# Designing a minibinder against an Actinomycetes restriction endonuclease

How can a small protein cover a surface that is both greasy and charged? This site, on a restriction endonuclease from Actinomycetes, includes a helix where hydrophobic side chains sit among acidic and basic ones, and an extended stretch of chain with backbone groups available for hydrogen bonding. A binder must bury the nonpolar parts without stranding the polar ones.

Target sequence: LLEALTHEEFEYFVADLLRALGYQARVTPYVADGGVDVVAHKDPLGLEPPLLKVQCKHTAAVQSRPDVQRLIGTLSVGELGLFVTMGSYSRDAVDLERVRQDLRLLTGQDVVEMTLRHYKDLPQKWRSRMPMREIYVVDRESEGR

Starting 63-residue binder: MKKILLRGKEVETDYTDDDKIYEFEFLGLPHIAIFKSDGGLIIFEYDKKTKEFYQVSKSEPKR

The predicted pose of the binder on its target:
Amino acid sequence: LLEALTHEEFEYFVADLLRALGYQARVTPYVADGGVDVVAHKDPLGLEPPLLKVQCKHTAAVQSRPDVQRLIGTLSVGELGLFVTMGSYSRDAVDLERVRQDLRLLTGQDVVEMTLRHYKDLPQKWRSRMPMREIYVVDRESEGR
Amino acid sequence: MKKILLRGKEVETDYTDDDKIYEFEFLGLPHIAIFKSDGGLIIFEYDKKTKEFYQVSKSEPKR
């Protein structure tokens, strides 16, 4: 269901997910130098560091090291980068995350887990796009006779 | 540990009567989420080749 979002919808979804995590987040209208799609901060006025710069790639494809390096190139001193995709990352891209203190990479599985944990805190428009149906299990002992 | 049926297949998992179980679809595959009463989360993914659910994630309760 999340894979049915447009690229723009995914950006707004990620912003709302960050808000559910306690951030103040907004989708940026334009970034000429790296495609930063969302900016976030913890305090309501955005005066406390760090500023979180987020790039969103709504694709199941494996994200490359050069793509991640473009996000890094947008960071000023004290800023943090968050790359979010519905896919995964190459080993070379993951190696960048391992050695940098200012970068985090989220996979599609990470997005699903965060969405599930914060599902009730998401706006209704997203919850209706990813419906969850509660199910009940049958006790195996009752089958025995 | 408790054996439960997920779409007709037995799965041994840390499930109790207080847990909530949900079904959803992700990347075209059925998934099961078990929300533990203590805050833990277990996620299963359906494998079309074996026609069974496999645990793909288990997260500890929040602190």

All structures and binding effects here come from computation, not measurement. Each mutant is made from, and compared with, the best design so far, called the template. Mutations are always in the binder.

1. Val56Ile lengthens a strand residue that has no steady contact with the target. Predicted binding is about the same, so the template stays. The isoleucine reaches target Gln109, but one extra methyl group apparently adds too little to matter here.

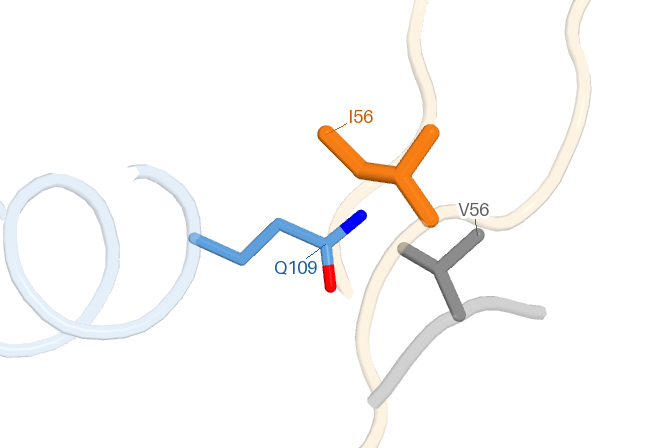
Val56Ile beside target Gln109, with the old side chain gray, the new one orange and target residues blue, as in all close-ups. Each close-up shows one of several predicted models, with close polar atoms joined by dashes; some don't hold up in repeat predictions, and the text doesn't count them.

2. Leu27Met + Ile32Leu changes a loop residue that grazes target Glu3 and a strand residue that grazes target Ile135. By the model, this mutant is no more or less likely to bind, and it is set aside. Met27 rests against Glu3 and forms a backbone hydrogen bond to it, while Leu32 remains peripheral.

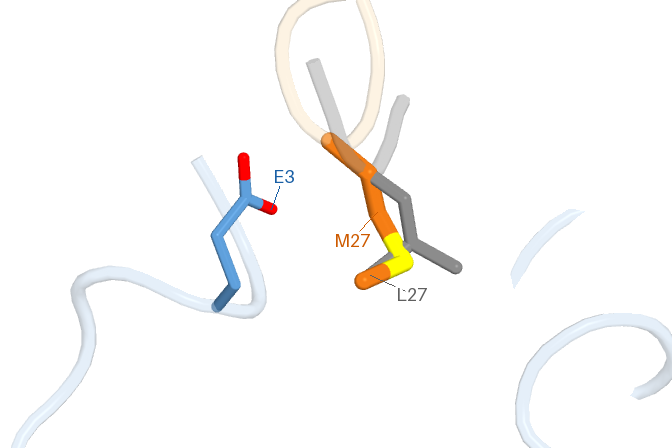
Leu27Met with target Glu3.

3. Pro61Ala removes a proline from the binder's tail, where it makes no lasting target contact. The prediction hardly moves, and the template is unchanged. Alanine makes no contact either, suggesting that the interface asks little of this position.

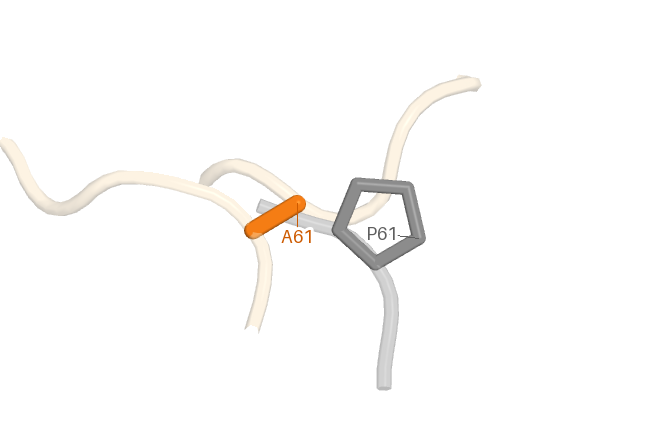
Pro61Ala, with no target residue near enough to draw.

4. Leu27Arg + Phe35Gln replaces the leucine near target Glu3 and a phenylalanine lying against target Leu116 and Met132. The mutant is a poorer predicted binder and is dropped. The model cannot place it reliably. Glutamine is probably a poor cover for two hydrophobic side chains, although the arginine may also be responsible.

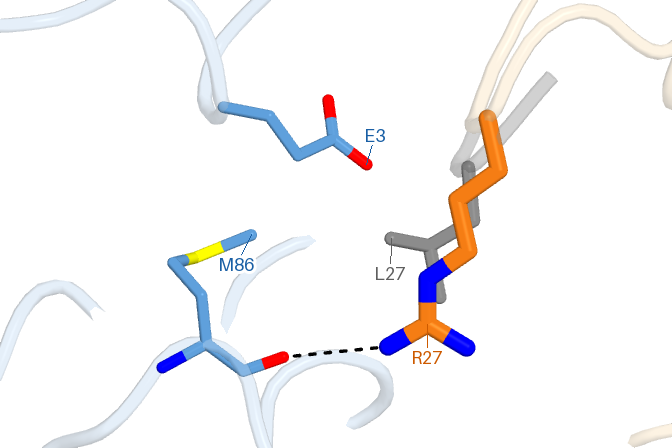
Leu27Arg with target Glu3 and Met86.

5. In Lys20Leu + Ile43Val + Glu60Phe, the old lysine forms a salt bridge with target Glu134, the isoleucine touches target Glu113 and Leu116, and the glutamate's backbone hydrogen-bonds to target Arg117. Predicted binding holds level, and the template stays. All three new residues merely brush the target. The lost interactions may be individually minor, as exposed polar contacts often are.

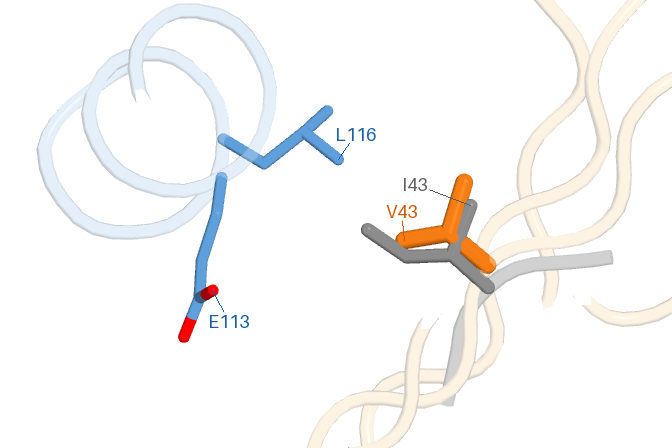
Ile43Val with target Glu113 and Leu116.

6. Ser57Arg puts a long, positive side chain in place of a serine just within reach of target Glu113. It is predicted to improve binding, and this mutant becomes the template. Arg57 lies along target Gln109, Asp110 and Glu113, forming salt bridges with both acids. The likely reason is that arginine's broad guanidinium group can serve two carboxylates on neighboring helical turns, which serine is too short to span.

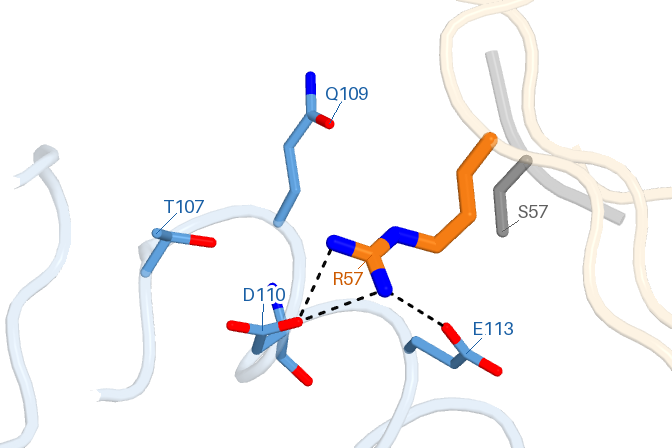
Ser57Arg with target Thr107, Gln109, Asp110 and Glu113.

7. Glu23Gln neutralizes a strand residue that touches target Arg133 and Ile135 and engages Arg133 through both a backbone hydrogen bond and a salt bridge. The mutant is predicted to bind more weakly and is not kept. Gln23 retains only the backbone bond, and binder Leu27 loses the backbone bond to target Glu3 that it makes in this template. The cost may reflect these combined losses rather than charge alone.

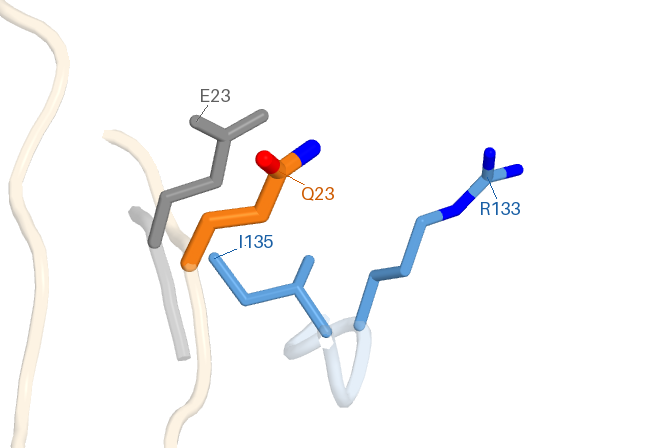
Glu23Gln with target Arg133 and Ile135.

8. Ile4Val + Tyr15Arg + Leu41Ile alters two residues resting on target Val137, plus the leucine that covers target Glu113, Leu116 and Arg117. Together they are predicted to impair binding, so the template stands. Val4 keeps Val137 and adds target Asp139, while Arg15 trades Val137 for a salt bridge with Asp139. Ile41 loses Glu113, and binder Ser59 loses its hydrogen bond to Arg117. The new ion pair seemingly fails to repay these losses, but no single mutation can be blamed.

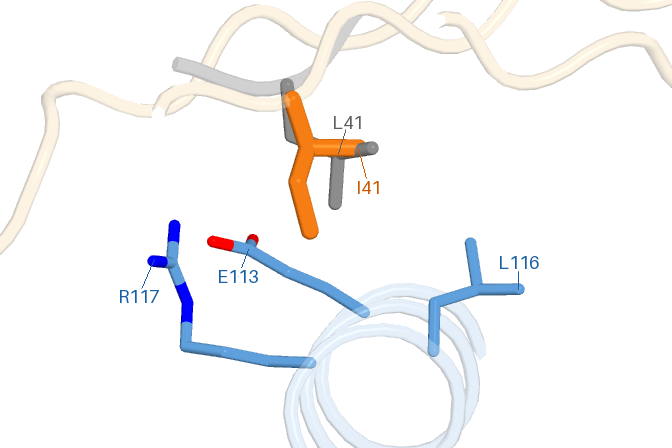
Leu41Ile with target Glu113, Leu116 and Arg117.

9. Leu27Ile swaps isomers at the loop residue whose backbone bonds to target Glu3. By the model, the mutant is less likely to bind, and leucine stays. Ile27 lacks that bond and only skims target Leu1, Glu3 and Met86, while binder Phe26 loses touch with target Gly108. Branching next to the backbone may suit this loop poorly.

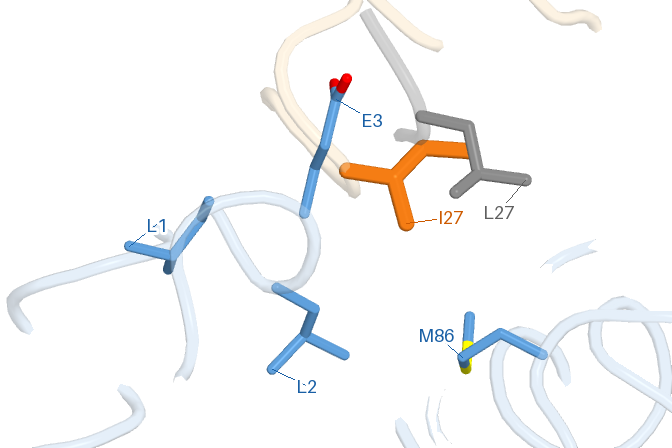
Leu27Ile with target Leu1, Leu2, Glu3 and Met86.

10. Ile32Phe + Gly39Ala + Ser59Gln enlarges three residues. The isoleucine grazes target Ile135, the glycine's backbone bonds to target Arg117, and the serine hydrogen-bonds to target Glu113 and Arg117. This mutant is predicted to bind worse and is discarded. Phe32 settles against Ile135 and Ala39 keeps the backbone bond, but Gln59 finds no steady partner, and binder Arg57 lies less closely along the helix. Losing the serine's bonds is a plausible cause, though it is not tested alone.

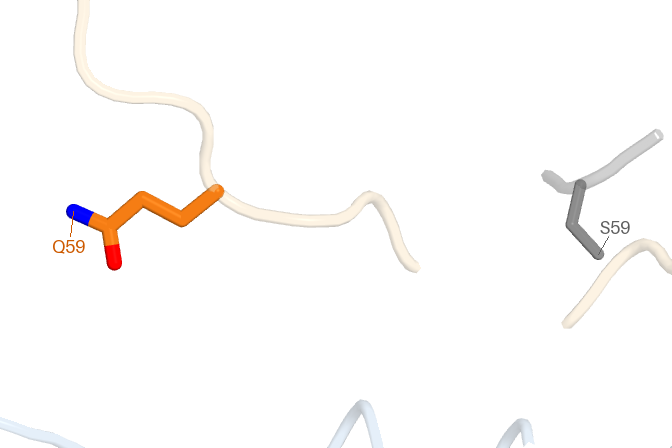
Ser59Gln, with the old binder laid onto the new pose and no target residue near enough to draw.

11. Asp17Gln + Glu23Asn + Arg57Met removes three charges. The aspartate sits near the like-charged target Asp139, the glutamate pairs with target Arg133, and the arginine bridges target Asp110 and Glu113. The result is a far poorer predicted binder, and the template stays. No trustworthy complex emerges. Methionine cannot make Arg57's salt bridges, which probably contributes, but the drop may have several causes.

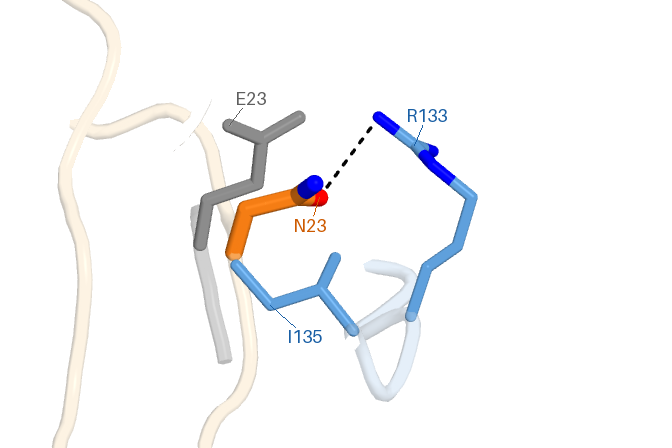
Glu23Asn with target Arg133 and Ile135.

12. Ile4Ala + Glu23Pro + Phe26His affects the contact with target Val137, the backbone pairing with target Arg133, and the ring against target Met86, Gly108 and Val112. The mutant is predicted to bind much more weakly and is rejected. Its position on the target is uncertain, so only general chemistry can guide us. Proline lacks the backbone NH used in strand pairing, and both other mutations reduce hydrophobic cover.

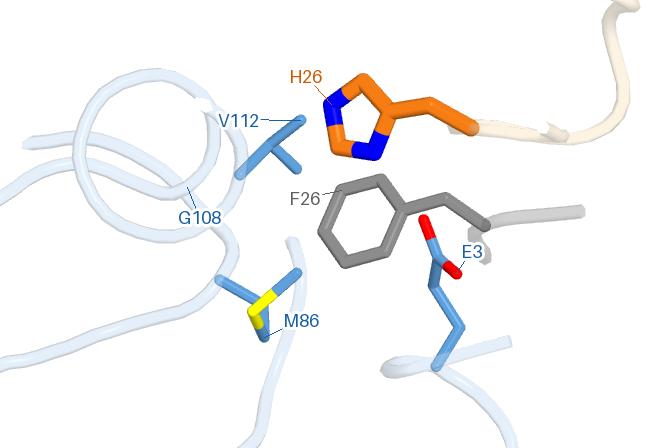
Phe26His with target Glu3, Met86, Gly108 and Val112.

13. Asp17His + Leu27Arg + Phe35Val changes the aspartate near target Asp139, the leucine bonded to target Glu3, and the ring on target Leu116. By the model, binding becomes far less likely, and the template is retained. The model finds no dependable binding arrangement. As in mutant 4, Leu27Arg accompanies the loss of Phe35, so their effects cannot be separated.

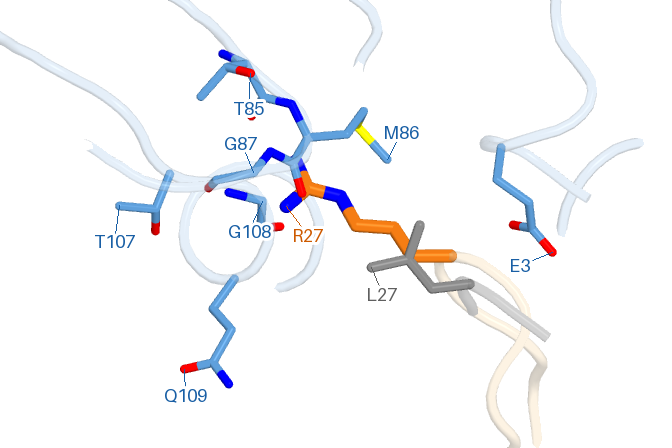
Leu27Arg, with the mutant laid onto the earlier design's pose, among target Glu3, Thr85, Met86, Gly87, Thr107, Gly108 and Gln109.

14. Leu27Met + Val56Ile + Pro61Ala combines previously tried mutations. In the template, Leu27 bonds to target Glu3, Val56 grazes target Gln109, and Pro61 has no steady contact. The combination is a better predicted binder and becomes the template. Met27 now rests on target Met86 and Ile56 on Gln109, while Ala61 remains free. Binder Phe24 and Ile43 also gain contact with target Met132 and Val112, respectively. Each mutation appeared in a neutral mutant before Arg57 was present, so small packing gains may be adding up or may depend on that arginine.

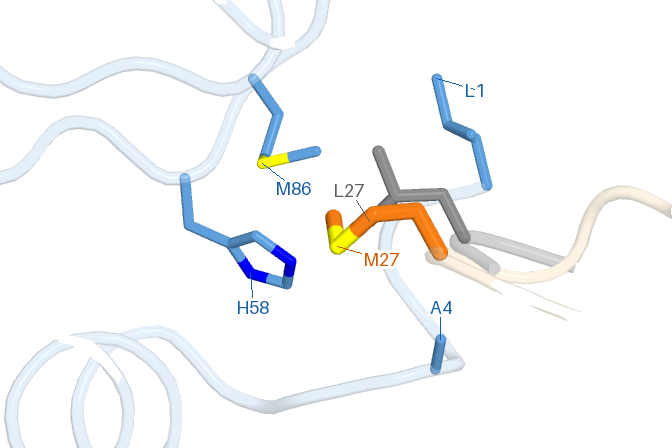
Leu27Met, with the old binder laid onto the new pose, beside target Leu1, Ala4, His58 and Met86.

15. Glu23Ser + Arg63Met replaces the glutamate that pairs with target Arg133 and touches target Ile135, along with the uninvolved terminal arginine. Predicted binding is essentially unchanged, so neither is adopted. Ser23 keeps the backbone bond to Arg133, and Met63 stays clear of the target. The salt bridge therefore seems dispensable in this template.

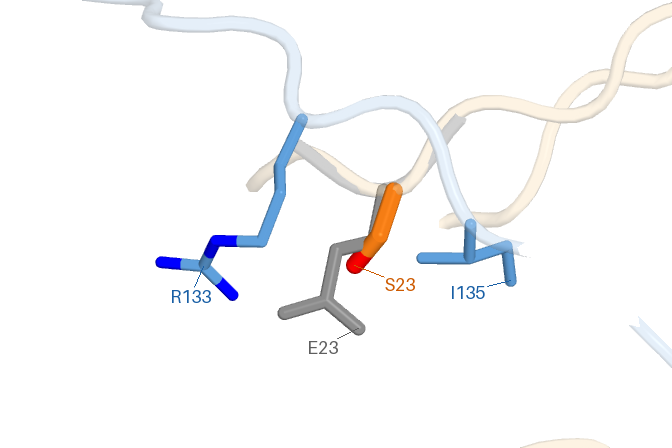
Glu23Ser with target Arg133 and Ile135.

16. Val11Ile + Ile32Leu alters two strand residues, neither in steady contact with the target. The mutant is predicted to bind better and takes over as the template. Ile11 still touches no target residue, Leu32 just reaches target Ile135, and binder Glu10 loses its salt bridge with target Arg140. These contacts do not explain the gain.

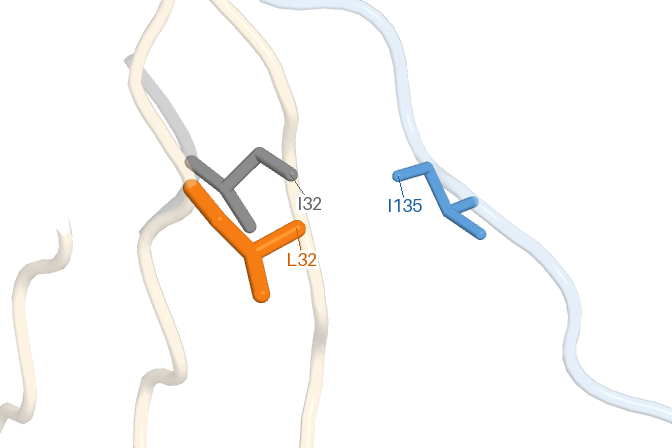
Ile32Leu with target Ile135.

17. In Leu6Phe + Glu23Gln + Ala33Ser, the old leucine and alanine lightly touch target Ile135 and Leu116, respectively, while the glutamate pairs with target Arg133. This mutant is predicted to bind more tightly and is the new template. Phe6 lies against Ile135, Ser33 meets Leu116, and binder Phe24 shifts from target Val112 toward Thr115 and Tyr119. Gln23 gives up the salt bridge but, unlike in mutant 7, keeps its packing against Arg133 and Ile135. Fuller coverage probably helps, although the credit belongs to the set.

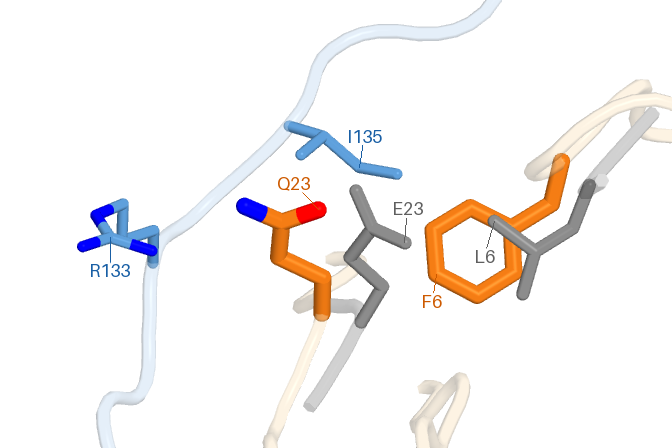
Glu23Gln and Leu6Phe with target Arg133 and Ile135.

18. Leu41Glu places an acid where leucine spans target Glu113, Leu116 and Arg117. It is predicted to impair binding severely, and leucine stays. The model no longer settles on a convincing complex. Although Arg117 offers a positive partner, the carboxylate would probably be buried against Leu116 and repelled by Glu113.

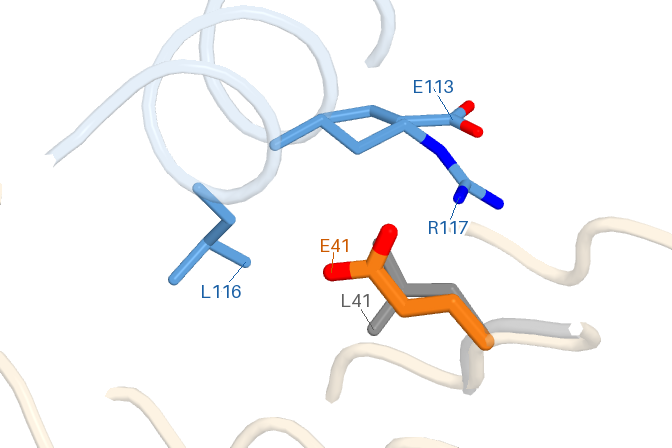
Leu41Glu, with the mutant laid onto the earlier design's pose, beside target Glu113, Leu116 and Arg117.

The best design is mutant 17, a far better predicted binder than the start, with a confidently modelled interface. It carries Leu6Phe + Val11Ile + Glu23Gln + Leu27Met + Ile32Leu + Ala33Ser + Val56Ile + Ser57Arg + Pro61Ala.

Final sequence: MKKILFRGKEIETDYTDDDKIYQFEFMGLPHLSIFKSDGGLIIFEYDKKTKEFYQIRKSEAKR

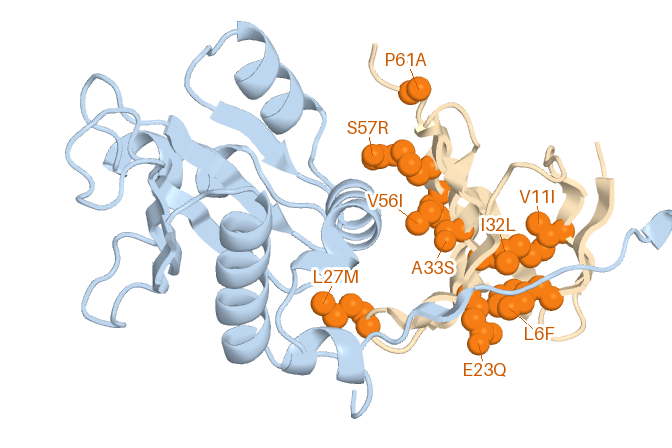
The whole final complex, with the target pale blue, the binder pale orange and side chains that differ from the start as orange spheres.

What does this target want? The predictions favor hydrophobic cover over its helix around Val112 and Leu116, supplied by binder Phe24, Phe26, Phe35, Leu41 and Ile43, with Met27 beside target Met86. At the polar rim, they favor arginine at binder position 57, facing target Asp110 and Glu113, and probably a small hydrogen-bonding serine at 59. Binder residues 21, 23 and 25 pair through their backbones with target Ile135, Arg133 and Pro131, while binder Phe6 and Ile4 cover target Ile135 and Val137. That backbone pairing seems to matter more than the charge at 23.

The predictions most clearly disfavor an acid at binder position 41, and they also disfavor isoleucine at 27. With less certainty, because these mutations come in groups, they argue against proline at 23, arginine at 27, and replacing the phenylalanines at 26 and 35 with smaller or more polar residues.